# Designing a minibinder for an Aquipuribacter NTF2 family protein

The target is a nuclear transport factor 2 (NTF2) family protein from Aquipuribacter.

Target sequence: MDHEVRDETTRQFIAALRHLEQKRDLEPMASLFTDEAEVKSIDGHGTRYGPDGITALFDEYLRQFDEIRTTFTQVTEGENHAALEWTSEAVRAGGHAVTYTGVTIIDLDGDRVTGFRTIYDSAALMGPTVLSDRD

Starting minibinder: LKRKKNKKYFETIESKSKNKKGEEVIFELIRVPNIYAVYLKVGDEPGEYQYFDSAKEAYDYLKEKLGDELENFEFVKYLKEFIEEEKKR

Predicted complex (target, then binder):
């Protein structure tokens, strides 16, 4: 998406995601989060908290993929949150290419992230494997 | 031109200038080591963010958009500084 993202912390979040995908370094991302930030995903791990919580989530994320590159296709900004629509192109551990989409919501308080939740098409991650015999 | 390092891992450079036609040109760069988020707005056209994996790629993008006039903006000095830093790595 070519439109202006007005919130600097949201822009930093996007840059930190690119950084962790390229360098596998979670420190910049973790540094954006408050200690009490709520971290959720649809995979049923329950709520995690703060820099440790987002680090755990993204560590699991990076372990799934040999390569991953996320493009944010639309960003919608409210007063204290942003909705980030994205597409991810990845190579799963084991070598299978996958493309999938989702939305991440971040909650904001000043220059920090206080909430993170992600919703994505989990069937796309299972689709090629489910439709063909597993290797 | 405003340069700040407002968080441990993040550096922001912002600039408002004018081109030869008198149109306002707005630059912003957010740096997270080796990732460069670059904003460019010229006059009344919508601004655009792009993300680059090197300072050289960010420079090449801006050169394509602005041509030789890019060299007239103080902003470019910071891109060149980052390019030189990357050559030392």
């Amino acid at each position: 998406m070519d439109h202006e993202v007005r919130d600097e912390t949201t822009r930093q979040f996007i840059a930190a995601l690119r950084h962790l995908e390229q360098k596998r370094d979670l420190e910049p991302m973790a540094s954006l989060f408050t200690d009490e930030a709520e971290v959720k995903s649809i995979d049923g791990h329950g709520t995690r908290y703060g820099p440790d919580g987002i680090t755990a989530l993204f560590d699991e994320y990076l372990r799934q993929f040999d390569e991953i590159r996320t493009t944010f296709t639309q960003v919608t900004e409210g007063e204290n949150h942003a909705a980030l629509e994205w597409t991810s192109e990845a190579v799963r551990a084991g070598g299978h290419a996958v493309t999938y989409t989702g939305v991440t919501i971040i909650d904001l308080d000043g220059d920090r992230v206080t909430g993170f939740r992600t919703i994505y098409d989990s069937a796309a991650l299972m689709g090629p494997t489910v439709l063909s015999d597993r290797d | 031109l405003k340069r700040k390092k407002n968080k441990k891992y993040f550096e922001t450079i912002e600039s408002k200038s004018k081109n030869k036609k008198g149109e306002e040109v707005i630059f912003e760069l957010i740096r997270v080591p080796n990732i460069y988020a670059v904003y460019l707005k010229v006059g009344d056209e919508p601004g655009e963010y792009q993300y680059f994996d090197s300072a050289k790629e960010a420079y090449d993008y801006l050169k394509e958009k602005l041509g030789d006039e890019l060299e007239n903006f103080e902003f470019v000095k910071y891109l060149k500084e980052f390019i030189e830093e990357e050559k030392k790595r």

Every structure and every effect on binding described here comes from computation, not from measurement.

## Charged contacts around the binder's sheet

What does D53E do to the parent, the best design so far?

Prediction: The modelled interaction gets much weaker. In a binder loop, D53 forms salt bridges with target R18 and R69 and rests against target Q22. Glutamate keeps the charge, so its extra length may be the trouble, but the variant cannot be placed reliably enough to tell.

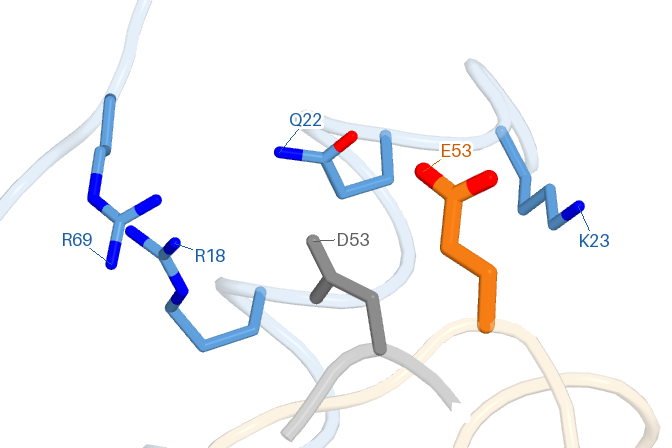
D53E near target R18, Q22, K23 and R69, with the old side chain gray, the new one orange and target residues blue. Throughout, dashed lines are the polar contacts of just the one model drawn; only those that persist from model to model count as bonds in the text.

How does Y49R fare on strand 5?

Prediction: Binding is expected to be reduced. The tyrosine lies against target E4, V5 and R11, hydrogen-bonding to the last. Arginine's position is uncertain; in this parent, it may bring positive charge too near target R11.

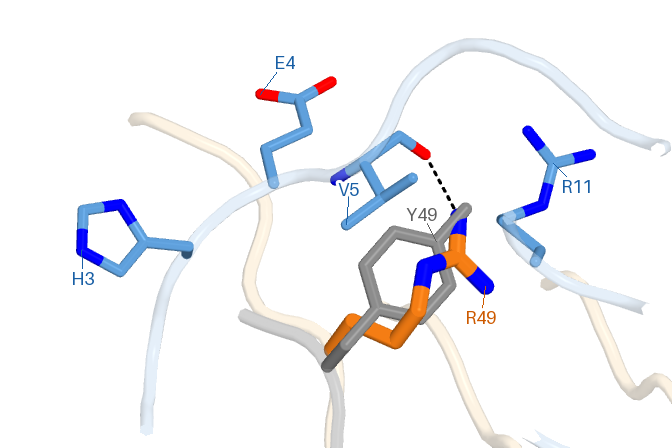
Y49R beside target H3, E4, V5 and R11.

What about K4R on strand 1?

Prediction: Predicted binding is improved, and K4R joins the parent. Both side chains form a salt bridge with target E8. Arginine's broader charged group may engage the carboxylate better, though the contacts show no difference.

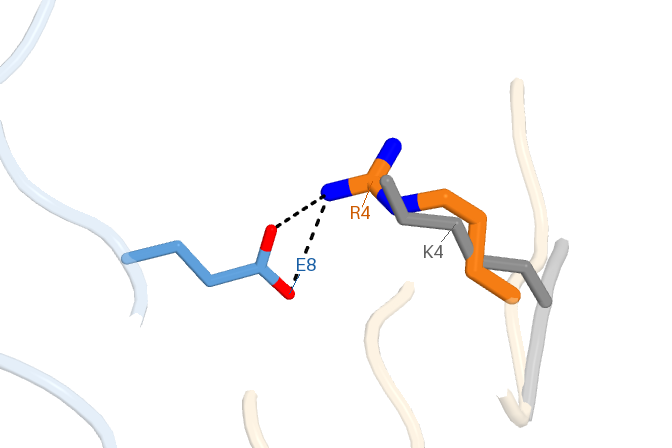
K4R next to target E8.

## The sheet face and the aromatic loop

What happens with E28Q/I30V/Y39F/Q50E?

Prediction: The modelled interaction gets much stronger, and all four mutations carry forward. On strand 3, Q28 trades a salt bridge with target R11 for packing against it and a hydrogen bond to the target V5 backbone. Nearby V30 keeps target R11 and Q12 as neighbours and adds A15. Binder F39 still meets target H3 and E4, while position 50 makes no lasting contact.

Elsewhere, binder E14 and K16 gain salt bridges to target R11 and E4, respectively, while binder I35 and Y49 lose some contacts. No single mutation can take the credit.

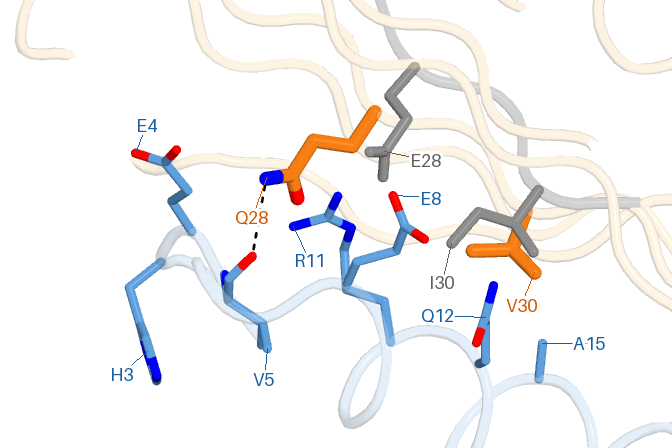
I30V and E28Q with target V5, R11, Q12 and A15.

How does the new parent respond to F10L/I26L/F39H/E48D?

Prediction: Computed binding falls sharply, with no dependable model of the complex. In the parent, loop residue F10 sits among target Q12, A16, P28 and L32, a largely nonpolar patch that leucine may fill less well. Binder I26 and F39 both touch target E4, so their replacement could also matter; binder E48 only grazes target M1.

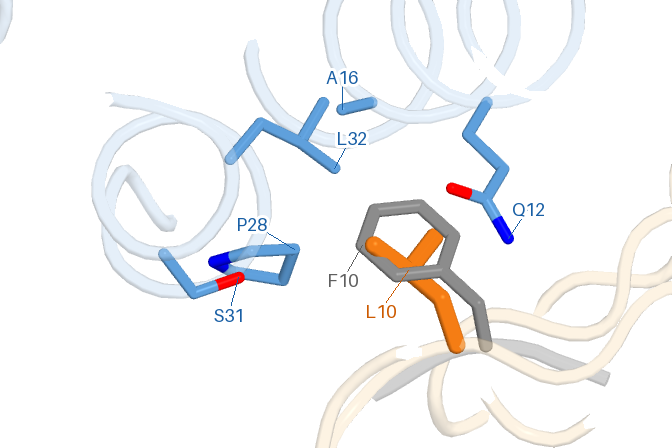
F10L among target Q12, A16, P28 and L32.

Where does T12S/E14I/F39E/Y51S lead?

Prediction: Predicted binding is greatly reduced. Binder S12 keeps the hydrogen bond to target E8 but loses contact with target Q12. Isoleucine at 14 touches target V5 and cannot form the salt bridge to target R11, and the binder's K16 bridge also goes. New links, binder E39 to target R6 and binder S51 to target R18, apparently do not compensate.

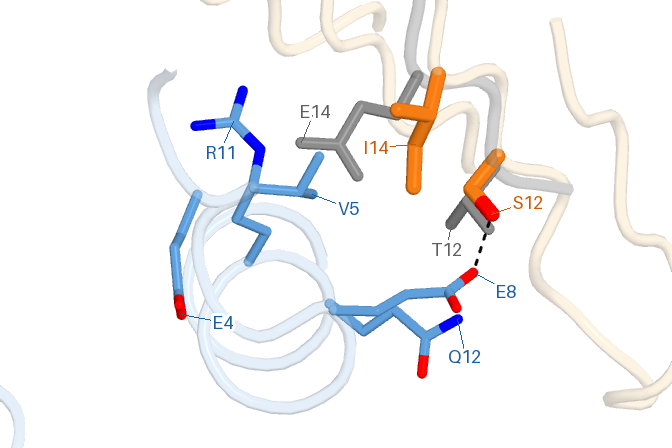
T12S and E14I with target V5, E8, R11 and Q12.

What is the effect of I26M/V30I/Y51H?

Prediction: The modelled interaction is far weaker, and its geometry is unresolved. The parent's V30 fits against R11, Q12 and A15 of a target helix, where a larger side chain might crowd. The other mutations alter the binder's contacts with target E4 and R18 as well, if the arrangement holds, so the cause stays open.

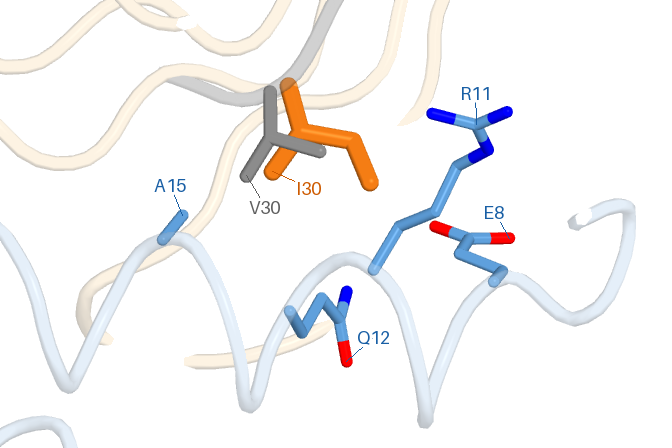
V30I facing target E8, R11, Q12 and A15.

And Y9F/F10E/F39M?

Prediction: A large drop in predicted binding follows. The binder shifts: E10 makes no stable contact, and F9 leaves target E27 and S31 for the patch that F10 held. Binder K8 moves into the old Y9 site, K7 loses its hydrogen bonds to target T9 and Q12, and M39 retains only target E4. The replacement of one ring by another suggests that this patch prefers an aromatic group to a charge.

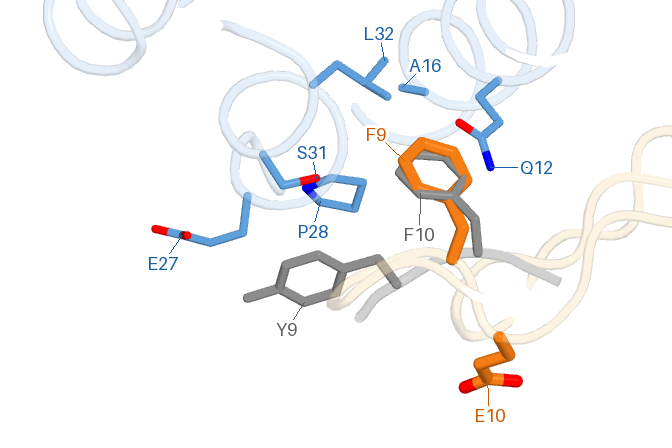
Y9F and F10E with target A16, E27, P28, S31 and L32.

How does N6L/T12S/V32T compare?

Prediction: The modelled interaction gets weaker. Binder L6 settles against target E8, and S12 again loses target Q12. On strand 3, T32 hydrogen-bonds to target H19 but gives up target P28, while the binder's P33 backbone loses its own bond to that histidine. The new hydroxyl may merely exchange one hydrogen bond for another.

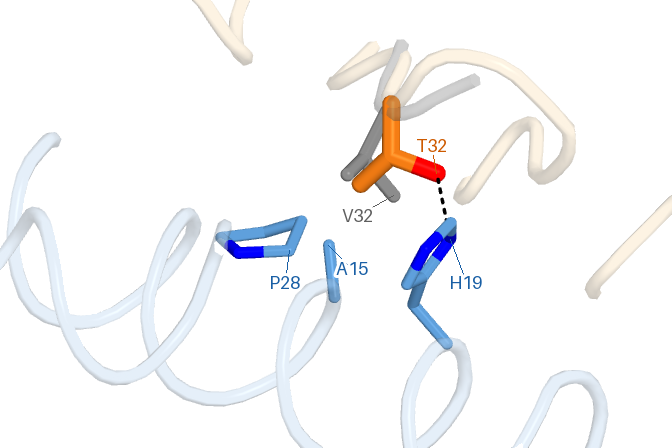
V32T beside target A15, H19 and P28.

## The binder's loops and their neighbours

What comes of R4L/K7R/E48A?

Prediction: Predicted binding is reduced. Loop residue R7 gains a salt bridge with target D111, but loses lysine's hydrogen bonds to target T9 and Q12 and approaches the like-charged target R112. Binder L4 still touches target E8, now without a complementary charge, and position 48 remains peripheral. Either of the first two changes could account for the loss.

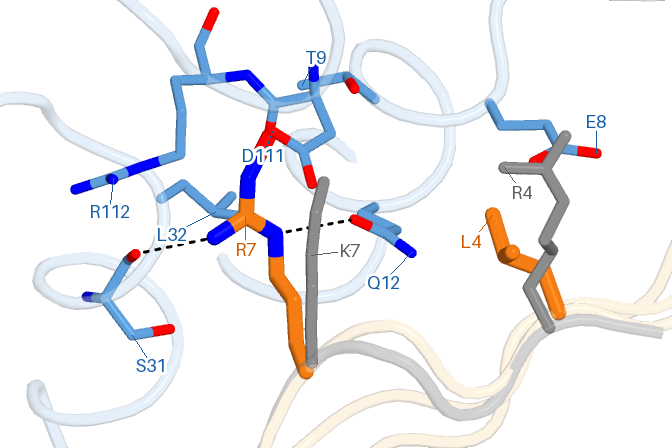
K7R and R4L with target E8, T9, Q12, D111 and R112.

What does Y9E/E14M/P33A change?

Prediction: The modelled interaction weakens greatly, and no clear arrangement emerges. The parent's Y9 hydrogen-bonds to target E27 and covers target P28 and S31, so glutamate there could be repelled. Methionine at 14 removes a charged partner for target R11, and alanine at 33 may loosen the loop beside target H19.

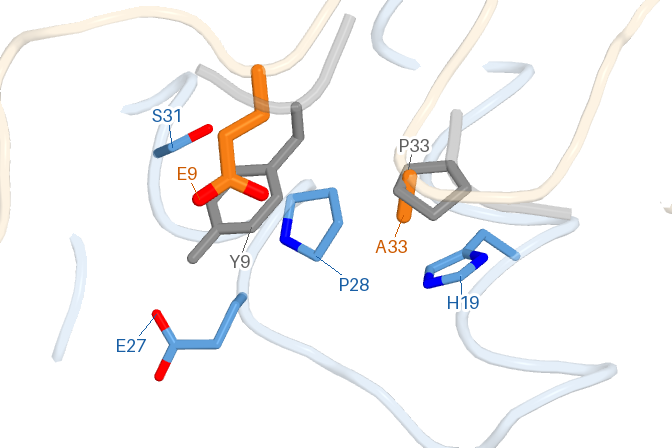
Y9E and P33A near target H19, E27, P28 and S31.

How about R4N/K7L/Y49I?

Prediction: Binding is computed to be much reduced, and the new contacts are uncertain. Leucine cannot make the side-chain hydrogen bonds that binder K7 offers target T9 and Q12. The variant also removes the positive charge beside target E8 and the ring against target M1 and I14, so several losses may add up.

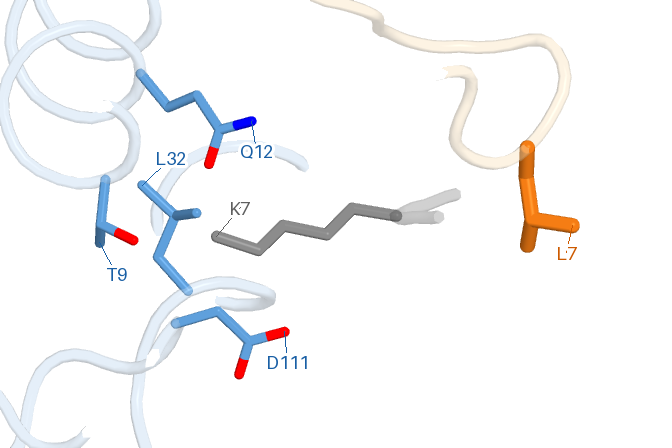
K7L, overlaid on the parent's pose, with target T9, Q12, L32 and D111.

What results from T12S/F39W/Y49H/Y51E?

Prediction: The modelled interaction is weaker. Binder S12 switches its hydrogen bond from target E8 to Q12, W39 extends to target D2, and E51 gains a salt bridge with target R18 and a hydrogen bond to target Q22. However, binder H49 loses target I14 and binder I26 loses target E4. Lost packing may outweigh the polar gains.

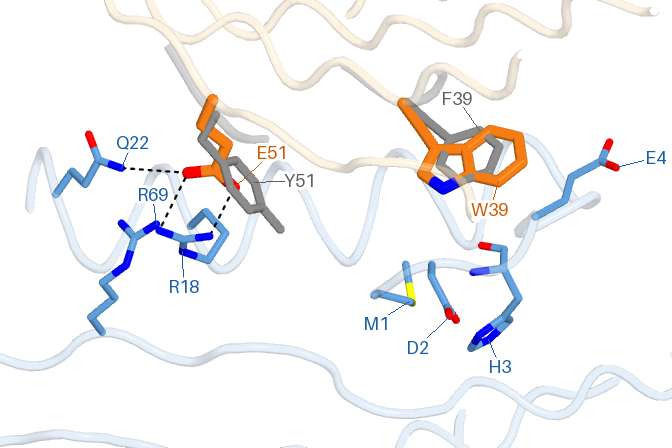
F39W and Y51E with target D2, H3, E4, R18 and Q22.

How does F10W/E14T/A37L turn out?

Prediction: Predicted binding drops steeply, leaving no trustworthy placement. Tryptophan may be too bulky for the patch around target A16 and L32, and leucine adds bulk where binder A37 just brushes target A15. Threonine at 14 also forfeits the charge that pairs with target R11.

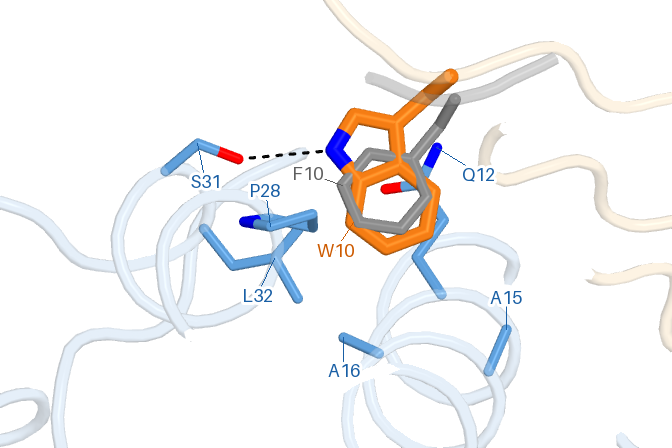
F10W among target Q12, A16, P28 and L32.

## The target's N-terminus and adjoining helix

What follows from Q28E/F39Y/Y49E?

Prediction: Computed binding is reduced. Binder E28 and E49 both form salt bridges with target R11, the former also with target R6, and Y39 hydrogen-bonds to target E4. Yet the bridges from binder E14 and K16 disappear. The added acids seem to rearrange the charge network at the expense of existing pairs.

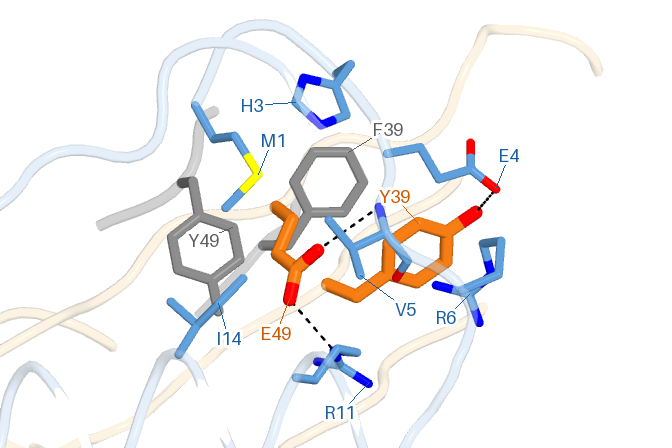
Y49E and F39Y with target E4, V5, R6, R11 and I14.

What does Q28G do on its own?

Prediction: The modelled interaction becomes much weaker. Glycine loses both the hydrogen bond to the target V5 backbone and the packing against target R11. Links from binder K16 to target E4 and binder G47 to target D2 vanish too, suggesting that glutamine helps hold the target's N-terminal segment. Glycine may also destabilize strand 3.

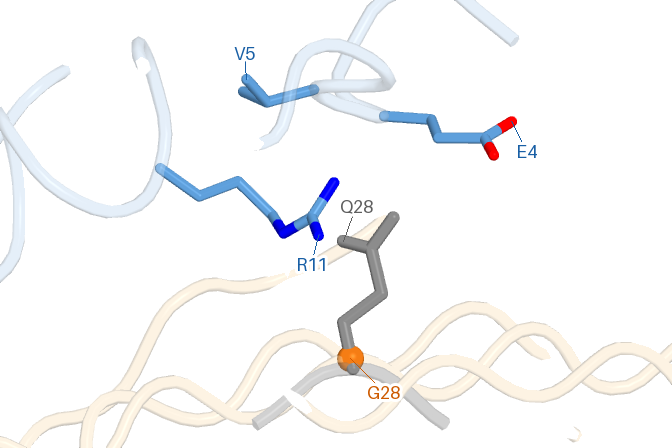
Q28G beside target E4, V5 and R11.

How does P33G/F39Y/E48P/Y49E perform?

Prediction: Predicted binding declines. Binder G33 loses the backbone hydrogen bond to target H19, Y39 keeps only target E4, and P48 makes glancing contact. Binder E49 pairs its backbone with target H3 and lies against target V5 and R11. As in the other variant with F39Y/Y49E, the binder's E14 and K16 salt bridges are lost, a possible shared cause.

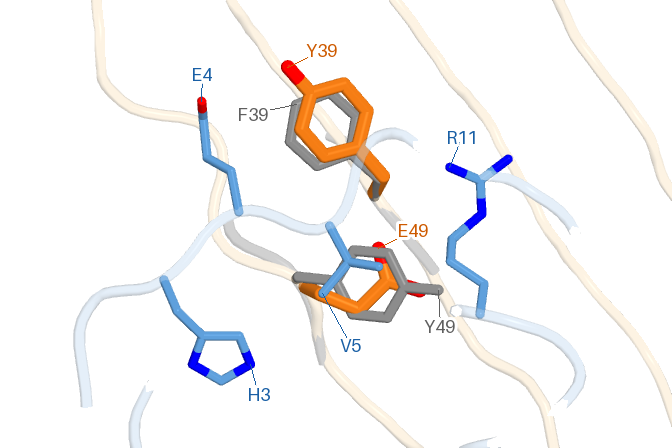
Y49E and F39Y near target H3, E4, V5 and R11, with the parent overlaid on the variant's pose.

What happens with K7D/Y9D/V30I?

Prediction: The modelled interaction gets far weaker, without a well-defined complex. In the parent's arrangement, the aspartates at 7 and 9 would face target D111 and E27, making repulsion plausible. V30I again comes with other mutations, so its own effect is unknown.

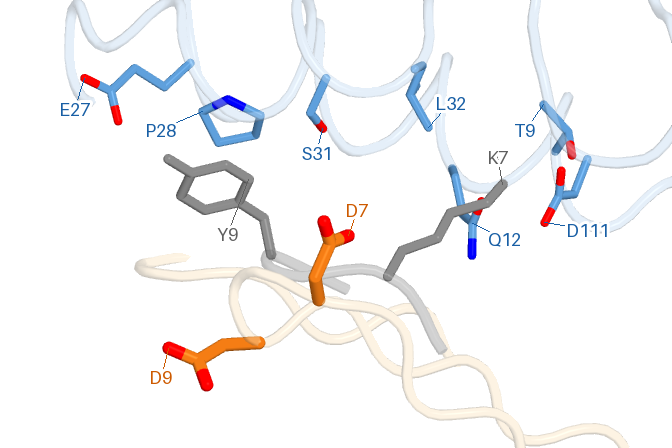
K7D and Y9D, overlaid on the parent's pose, with target T9, Q12, E27 and D111.

What about I35M/A37D/Y49R?

Prediction: Predicted binding is improved, and this variant becomes the parent. On strand 4, M35 keeps target H19 and exchanges target Q22 and K23 for R18, while D37 makes fuller contact with target A15. Binder R49 keeps target M1 but loses I14. Binder D53 gains a salt bridge to target K23, and P33 takes over the contact with target P28 from V32.

Y49R alone reduces predicted binding in the starting design. Here its surroundings may suit it better, or the other mutations may outweigh its cost.

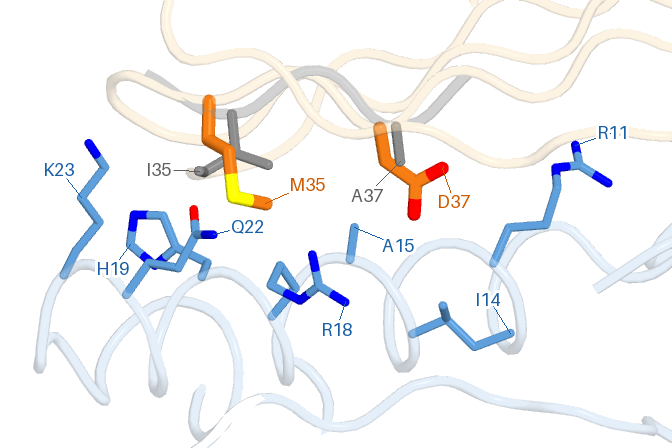
I35M and A37D with target A15, R18, H19, Q22 and K23.

## What this target wants from a binder

The best design overall carries K4R/E28Q/I30V/I35M/A37D/Y39F/Y49R/Q50E. Its predicted binding is much stronger than the starting design's, and its interface is modelled with confidence.

Final sequence: LKRRKNKKYFETIESKSKNKKGEEVIFQLVRVPNMYDVFLKVGDEPGEREYFDSAKEAYDYLKEKLGDELENFEFVKYLKEFIEEEKKR

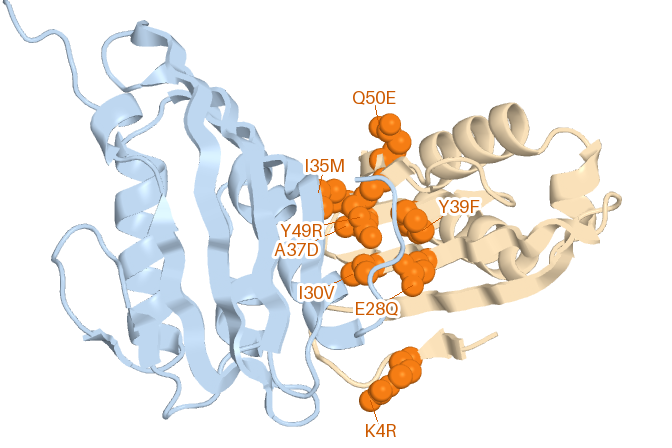
The final complex, with the target pale blue, the binder pale orange and side chains that differ from the start as orange spheres.

The predictions favor aromatic residues in the binder's first loop: F10 on the patch around target A16, P28 and L32, and Y9 beside target E27. Along the target helix, they favor compact nonpolar residues at binder 30 and 32, proline at 33 and tyrosine at 51, with M35, D37 and R49 supported only as a set.

Polar positions appear to need specific side chains. Single mutations support arginine over lysine at binder 4, facing target E8; glutamine over glycine at 28, by target V5 and R11; and aspartate over glutamate at 53. Combined mutations suggest keeping binder K7 for target T9 and Q12, T12 for target E8, E14 for target R11, and K16, I26 and F39 around target E4.

The predictions argue against acidic residues at binder 7, 9 and 10, against resizing F10, and against adding salt bridges that displace existing contacts, although each of these cautions rests on variants with several mutations.